The target, an N-acetylglutamate synthase-like GNAT family acetyltransferase from Oikeobacillus pervagus, has this sequence: MLKTIRKASEKDVDRIMKFLQEAKVSTADVDSQLHPFLLLESDNGEVLATLGIHMQEGKGLLRSLVISPCVEQYEVVALFREAFKFAVEERLEKIYLYTKLNSAVDFFHLLGFQKVDVDDSPSFVKSYKQFSEAILMEKSFSV

The starting binder is a nanobody, numbered sequentially along its chain: QVQLQESGGGLVQAGGSLRLSCAASGNTSSIFWMGWYRQAPGKEREFVAAIQPLNEPKYADSVKGRFTISRDNAKNTVYLQMNSLKPEDTAVYYCASNGGKYWGQGTQVTVSS

Structure prediction before any mutation:
């Protein structure tokens, strides 16, 4: 099975919304004009993973990460590497994400993220905090 | 090139508990999802639970609140804690990775009344 990673377009909106809904993840940010998504797809067009990138003021916030069970670790790493490439192309200084799972913190450390204080983050990043125990992580780019 | 080995199955009375283990070996760096499926005689294999490092674990509706999946990354091992067992939980339990790319040989769980 050949899998590919690409940036979503407006033709993908319904497919992304369905995929997020089945995973019980918010669909509020699905808009190809304001909020890019990366997709991992099978060769028959099935969506296997999504990653949303909300951008404001030279910063990004990763959201709406959903990964199907058939996805392998190197494909997850590849999805994030495409997100980093996109961030550099868009001249983002930093990207952020929230998690409350220690296993996720460990995984994101290996990708170059570090824990940061929410109070020191941009206001739009603060506005996406959903849980008091959520951990904010940051990756910086040399641009 | 991944090998999965289950253990911890057995006979238990209804209302009892068992803890299953699944140890992964080989190219474990390729593994992202690990999980459990089960198959009762004459029935199709069904999903039970799965865990991956970036999201909360997933459970079948029939086991929510009774079963807990956890993962020990240092040992490349996944556990299924099964509480409040019922006769309908009787099945061969299979460890699987990456949505069934790799399967264990299975371990029998029998719940008697």
């Amino acid at each position: 099975m050949l899998k590919t990673i690409r940036k979503a377009s407006e033709k993908d909106v319904d497919r992304i919304m369905k995929f997020l809904q089945e995973a019980k993840v918010s669909t509020a940010d699905v808009d190809s004009q304001l909020h890019p998504f990366l997709l991992l797809e099978s060769d028959n067009g099935e969506v296997l993973a999504t990653l949303g990138i909300h951008m404001q003021e030279g910063k990004g916030l990763l959201r709406s990460l959903v990964i199907s069970p058939c996805v392998e670790q190197y494909e997850v790493v590849a999805l994030f590497r495409e997100a980093f490439k996109f961030a550099v192309e868009e001249r983002l200084e930093k990207i952020y994400l929230y998690t409350k799972l220690n296993s996720a913190v460990d995984f994101f450390h290996l990708l170059g993220f570090q824990k940061v204080d929410v109070d020191d983050s941009p206001s739009f990043v603060k506005s996406y905090k959903q849980f008091s125990e959520a951990i904010l992580m940051e990756k910086s780019f040399s641009v | 090139q991944v090998q999965l080995q289950e253990s911890g199955g057995g006979l238990v009375q209804a209302g009892g508990s068992l803890r299953l283990s699944c140890a992964a070996s080989g190219n474990t760096s390729s593994i992202f999802w690990m999980g459990w499926y089960r198959q009762a005689p004459g029935k199709e294999r069904e999903f039970v639970a799965a865990i991956q490092p970036l999201n909360e674990p997933k459970y079948a509706d029939s086991v929510k609140g009774r079963f807990t999946i956890s993962r020990d990354n240092a040992k490349n091992t996944v556990y299924l804690q099964m509480n409040s067992l019922k006769p309908e939980d009787t099945a061969v339990y299979y460890c699987a990775s990456n949505g069934g790319k790799y399967w264990g040989q299975g371990t029998q769980v029998t719940v008697s009344s």

The site on the target combines a loop stretch, Leu65 to Glu72, with helical residues including Gln73, Val76, Phe80, Ser103, Ala104, Phe107 and Phe108. Leu101 lies on another loop. The site is largely hydrophobic, with Glu72 offering a negative charge. All structures and outcomes here are computed, and none has been tested in the laboratory.

Round 1 changes the binder's CDR1 phenylalanine 32 to leucine and CDR3 asparagine 98 to glycine, and ranks lower than the starting baseline. Phe32 lies against the target's Ile67, Glu72, Gln73, Val76 and Phe107, whereas leucine reaches only Ile67 and Gln73. Glycine also gives up the asparagine's contact with Glu72. Reduced packing at either position could explain the decline.

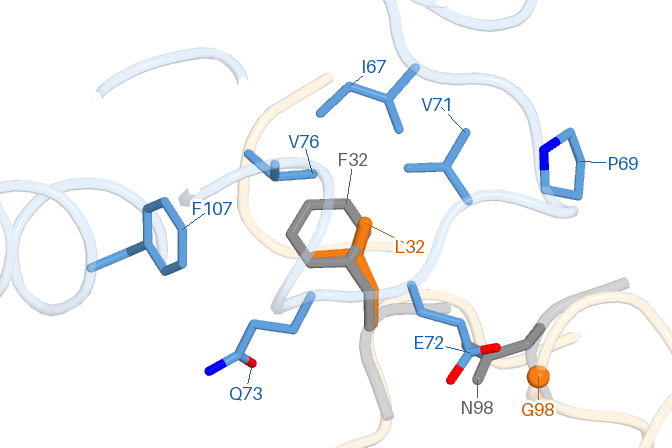
Phenylalanine 32 to leucine and asparagine 98 to glycine near Ile67, Glu72 and Phe107, with old side chains gray, new ones orange and target residues blue. The close-ups each come from a single predicted structure, whose polar contacts are dashed; a bond that most other predictions lack is treated as absent in the text.

Round 2 takes serine 29 to phenylalanine and tryptophan 33 to leucine, both in CDR1, and is predicted to be very damaging. In the baseline, the Ser29 backbone hydrogen-bonds to the target's Gln73, while Trp33 covers Ile67 to Pro69 and bonds to that loop's backbone. Leucine cannot make such side-chain bonds, but the variant has no reliable placement, so the cause is uncertain.

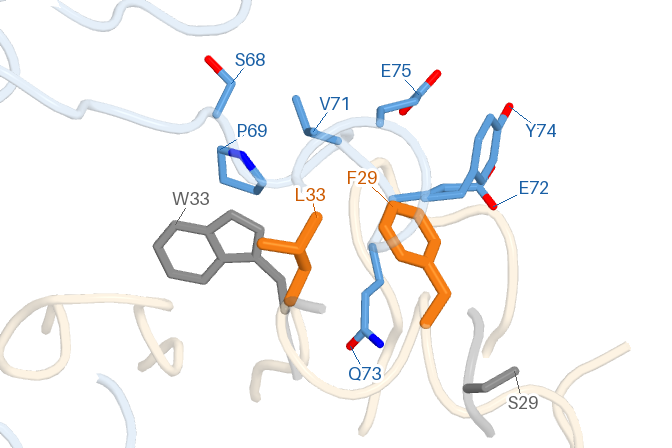
Serine 29 to phenylalanine and tryptophan 33 to leucine, overlaid on the earlier pose near Pro69 and Gln73.

Round 3 combines phenylalanine 32 to tyrosine with two CDR2 substitutions, proline 53 to glutamate and asparagine 55 to threonine. It ranks far lower, without a trustworthy pose. Pro53 normally makes backbone hydrogen bonds with the target's Ser103 and Ala104, and Asn55 only grazes the surface. Adding a hydroxyl and a charge beside hydrophobic residues may be costly.

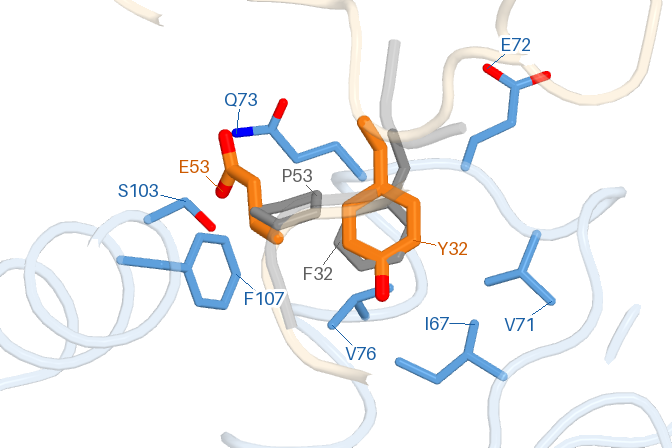
Phenylalanine 32 to tyrosine and proline 53 to glutamate, with Val76, Ser103 and Phe107.

In round 4, phenylalanine 32 to isoleucine, leucine 54 to isoleucine and asparagine 98 to threonine make predicted binding much weaker. Leu54, in CDR2, nestles among the target's Leu65, Ala104, Phe107 and Phe108. All three replacements branch close to the backbone and may fit poorly, though the modelled complex is too uncertain to tell.

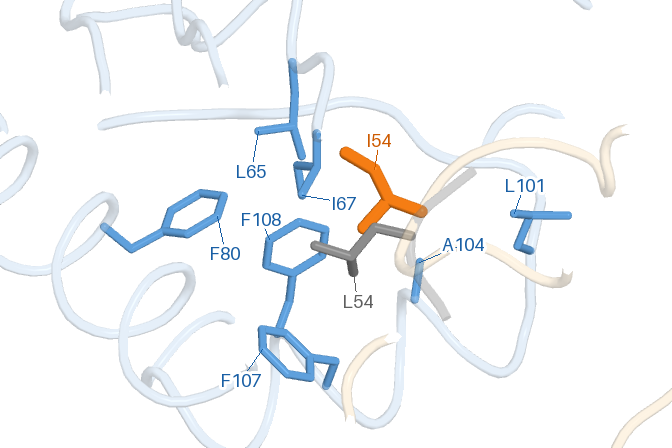
Leucine 54 to isoleucine, overlaid on the earlier pose among Leu65, Ala104 and Phe108.

Round 5 tries phenylalanine 32 to tryptophan, proline 53 to glutamate and leucine 54 to phenylalanine, and underperforms badly in silico. No dependable pose emerges. Positions 32 and 54 both touch the target's Phe107 in the baseline, so enlarging them together could crowd it. The glutamate is also a suspect.

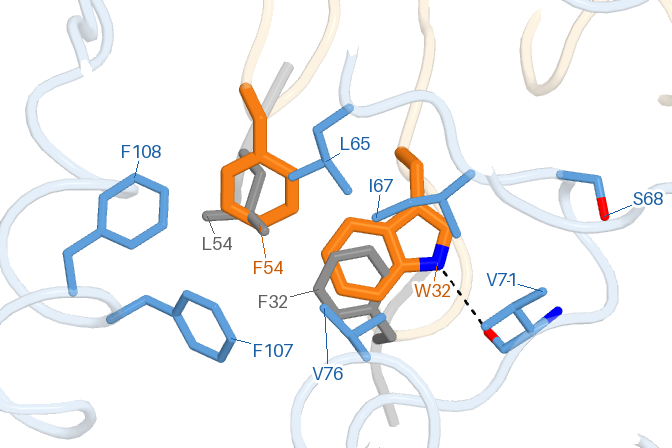
Phenylalanine 32 to tryptophan and leucine 54 to phenylalanine, with Leu65, Val76 and Phe107.

Round 6, with proline 53 to valine, leucine 54 to methionine and asparagine 98 to isoleucine, is expected to hurt severely. The binder cannot be placed with confidence. All three new residues are nonpolar, which suggests that hydrophobicity alone is not enough at this site.

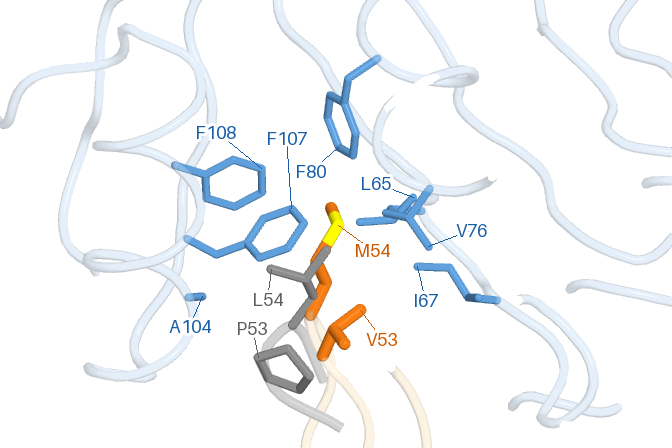
Proline 53 to valine and leucine 54 to methionine, overlaid on the earlier pose near Ala104 and Phe107.

Round 7 changes serine 30 to arginine, tryptophan 33 to phenylalanine and proline 53 to glutamine, and is predicted to be tolerated, ranking about level. Where Ser30 only brushed the target, arginine forms a salt bridge with Glu72 and a backbone bond with Gln73. Gln53 keeps the bonds to Ser103 and Ala104, adds another to Ser103 and reaches Phe107. Phe33 preserves the packing on Ile67 to Pro69 but loses the tryptophan's hydrogen bonds, and the binder's Ser29 loses its own. Gains and losses may cancel, and the starting design remains the baseline.

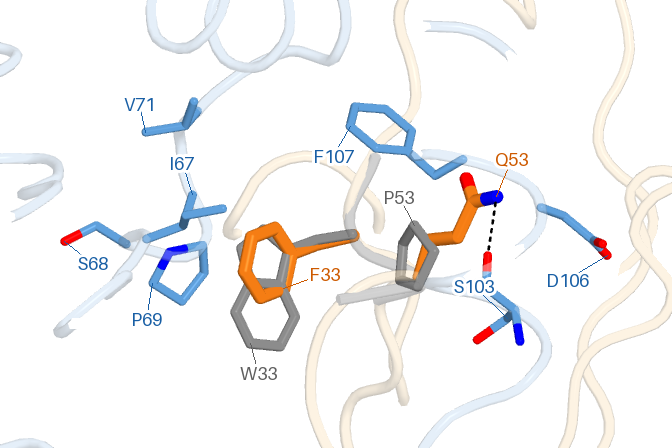
Tryptophan 33 to phenylalanine and proline 53 to glutamine, with Pro69, Ser103 and Phe107.

Round 8 pairs phenylalanine 32 to asparagine with lysine 101 to arginine in CDR3, and ranks higher. Asn32 retains only the contact with the target's Glu72, and Arg101 keeps the lysine's salt bridge to that residue. Elsewhere in the binder, Leu54 gains Ile67 and Phe80, Gln52 bonds to the Ile67 backbone, and Ser29 and Trp33 lose their hydrogen bonds. The new CDR2 contacts may offset the missing ring, or arginine may suit the carboxylate better. Both substitutions enter the baseline.

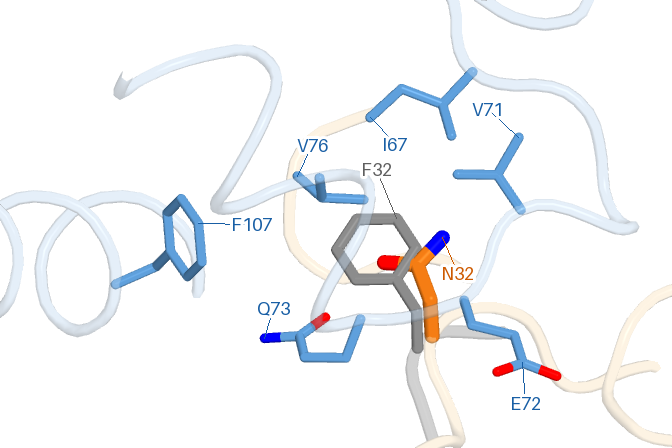
Phenylalanine 32 to asparagine, with Ile67, Glu72, Val76 and Phe107.

Round 9 brings serine 30 to tyrosine and tryptophan 33 to methionine, and predicted binding is far weaker. In this baseline Ser30 shares a backbone hydrogen bond with the target's Gln73, and Trp33 rests on Pro69. Bulk at 30 or loss of the flat ring at 33 could disturb CDR1, but no credible pose is available to decide.

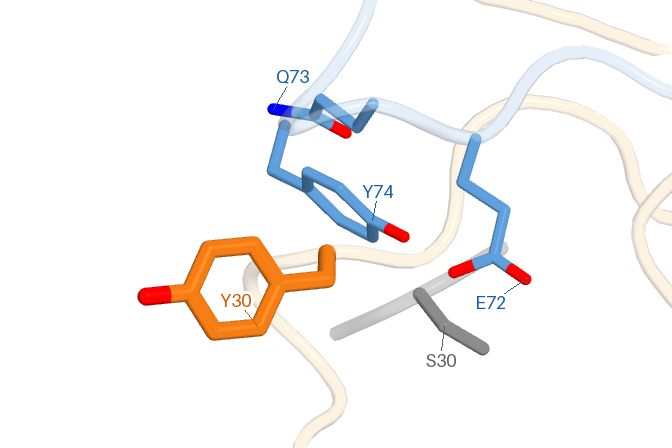
Serine 30 to tyrosine beside Glu72, Gln73 and Tyr74.

Round 10 makes isoleucine 31 to valine, asparagine 32 to phenylalanine and asparagine 98 to serine, and underperforms the baseline in silico. Phe32 recovers its broad packing, while positions 31 and 98 remain marginal contacts. However, the binder's Gln52 loses its bond to Ile67, Leu54 leaves Phe80, and Glu56 loses a salt bridge to the target's Lys100. These losses may outweigh the restored ring.

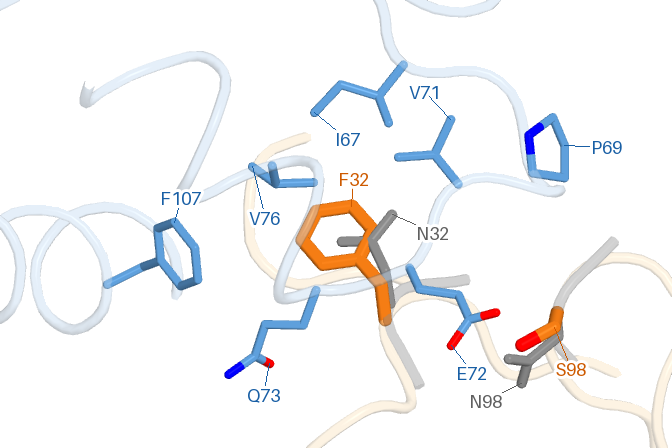
Asparagine 32 to phenylalanine and asparagine 98 to serine, with Ile67, Glu72 and Phe107.

Round 11 makes asparagine 32 to phenylalanine, asparagine 55 to glutamate and asparagine 98 to serine, and is predicted to be advantageous. Phe32 again spans the patch from Ile67 to Phe107, and this time Ser98 hydrogen-bonds to the target's Glu72. Glu55 makes little contact and gives up the asparagine's bond to the Leu65 backbone, and the Gln52 and Leu54 contacts gained in round 8 disappear. The difference from round 10 lies in having Glu55 and keeping Ile31, though neither residue's own contacts explain it. All three substitutions are carried into the baseline.

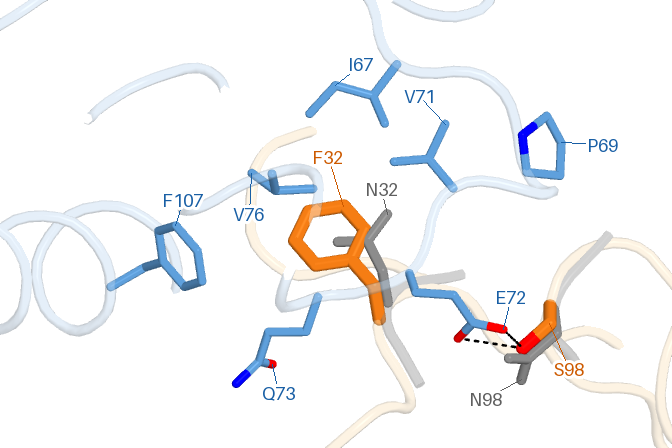
Asparagine 32 to phenylalanine and asparagine 98 to serine, with Pro69, Glu72 and Val76.

Round 12 changes serine 30 to tyrosine and isoleucine 31 to aspartate, and ranks far lower. Tyr30 leans on the target's Gln73 and Phe107 but lacks the serine's backbone bond, and Asp31 scarcely meets Gln73. The lost bond may matter, as may an acid placed where Ile31 lay close to Glu72.

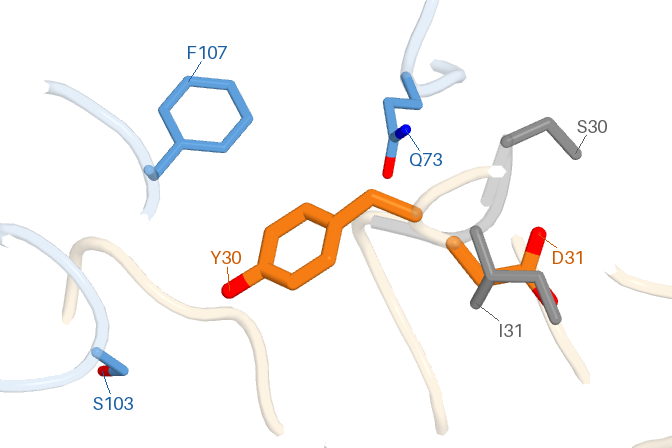
Serine 30 to tyrosine and isoleucine 31 to aspartate near Gln73 and Phe107, with the old binder overlaid on the new pose.

In round 13, serine 29 to asparagine and serine 98 to arginine are expected to hurt. Position 29 stays peripheral. Arg98 exchanges the serine's hydrogen bond for a salt bridge with the target's Glu72 and touches Cys70, but it also approaches the target's Lys3. Repulsion between those positive charges may outweigh the new pairing.

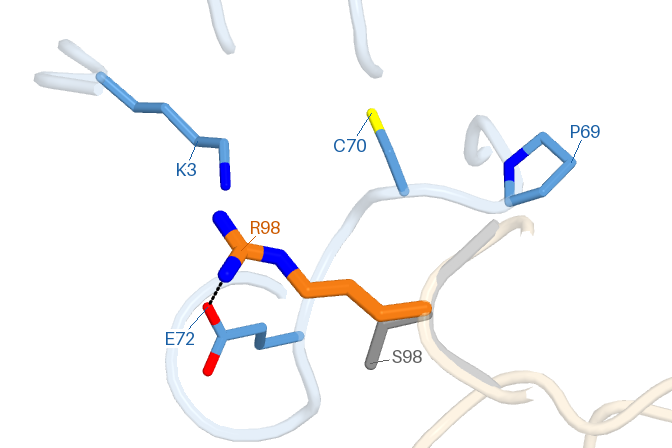
Serine 98 to arginine, with Lys3, Cys70 and Glu72.

Round 14, serine 30 to threonine with phenylalanine 32 to arginine, is predicted to be highly damaging and yields no convincing pose. Threonine adds a branch where the binder's backbone meets Gln73. Arginine puts a charge where the ring lay against the target's Val76 and Phe107, which seems the likelier problem.

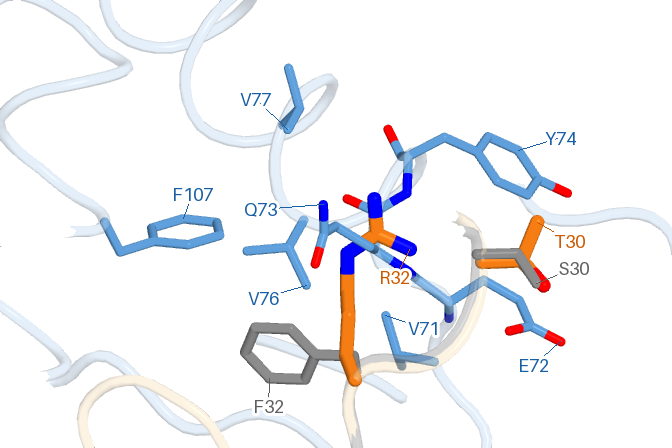
Serine 30 to threonine and phenylalanine 32 to arginine, overlaid on the earlier pose near Gln73, Val76 and Phe107.

Round 15 combines phenylalanine 32 to histidine, leucine 54 to phenylalanine and glutamate 55 to lysine, and underperforms sharply in silico. It alters both main hydrophobic contacts and reverses a charge at the edge of the interface. With the pose uncertain, their effects cannot be separated.

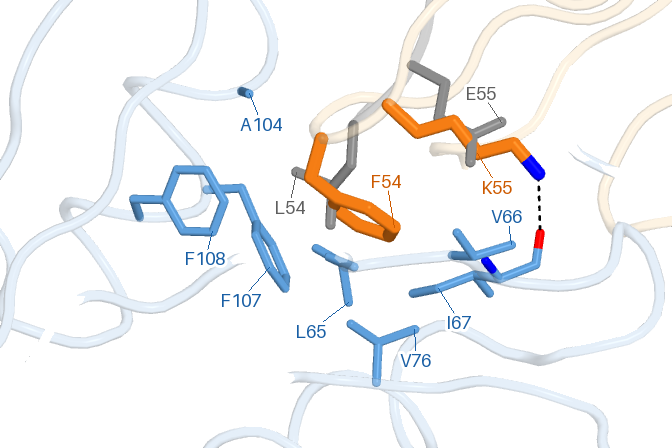
Leucine 54 to phenylalanine and glutamate 55 to lysine, with Leu65, Val66 and Phe108.

Round 16 tries isoleucine 31 to threonine, leucine 54 to valine and serine 98 to leucine, and predicted binding is much weaker, with no reliable placement. Valine may be too short to fill the space by the target's Leu65 and Phe108, and leucine at 98 has no hydroxyl to offer Glu72.

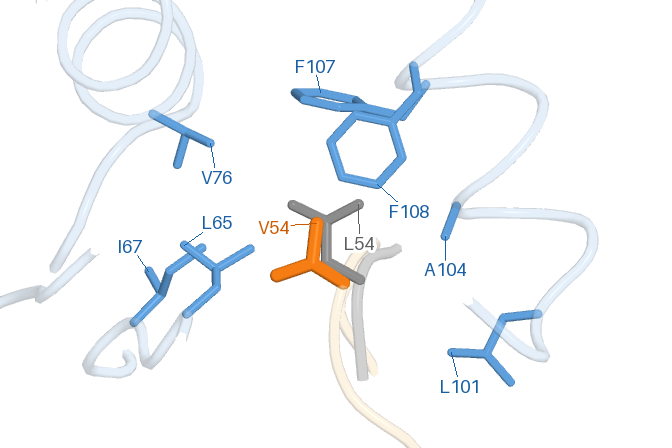
Leucine 54 to valine, overlaid on the earlier pose among Leu65, Ala104 and Phe108.

Round 17 changes tryptophan 33 to phenylalanine and serine 98 to lysine, and ranks far lower. The binder shifts: position 33 moves from the target's Pro69 to Gln73, Val76 and Phe107, while Phe32 loses Ile67 and Val76. Lys98 bonds to the backbone of Pro69 and Val71 instead of to Glu72. Phe33 was tolerated in round 7, so the lysine or the changed context may be responsible.

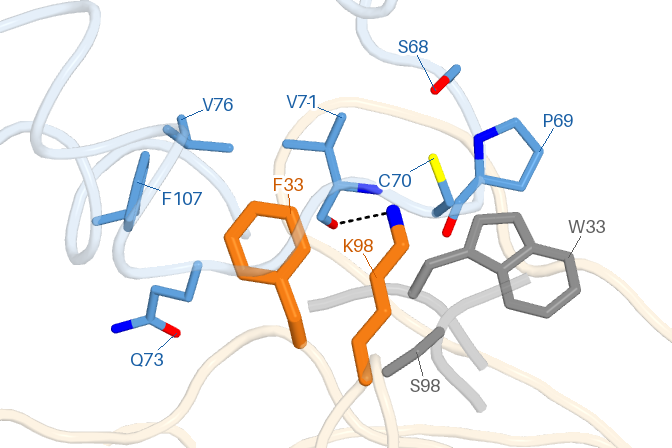
Tryptophan 33 to phenylalanine and serine 98 to lysine, with Pro69, Val71 and Phe107.

The best design is the round 11 baseline, which carries asparagine 55 to glutamate, asparagine 98 to serine and lysine 101 to arginine. It ranks far higher than the start, and its predicted interface is moderately confident: QVQLQESGGGLVQAGGSLRLSCAASGNTSSIFWMGWYRQAPGKEREFVAAIQPLEEPKYADSVKGRFTISRDNAKNTVYLQMNSLKPEDTAVYYCASSGGRYWGQGTQVTVSS

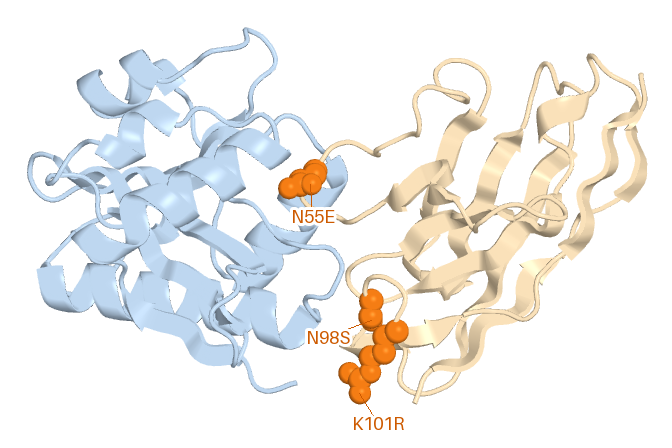
The whole final complex, with the target pale blue, the binder pale orange and side chains that differ from the start as orange spheres.

The predictions favor a binder that covers the target's hydrophobic surface with Phe32, against Ile67, Val76 and Phe107, and Leu54, among Leu65, Ala104, Phe107 and Phe108. Every variant that replaces Leu54 ranks far lower, though always alongside other substitutions. Position 32 has some latitude, since asparagine also appears in an improved design.

Around this core, the predictions favor Trp33 on Pro69 and backbone hydrogen bonds from Ser30 to Gln73, Pro53 to Ser103 and Ala104, and Gly99 to Pro69. The target's Glu72 is best served by a small hydrogen-bond donor at 98 and arginine at 101. Glu55 belongs to the best combination, for reasons its contacts do not reveal. On this evidence, drawn entirely from combined substitutions, the choices to avoid are tyrosine at 30, a positive charge at 32, a nonaromatic residue at 33, glutamate at 53, a reshaped side chain at 54, and long basic or hydrophobic residues at 98.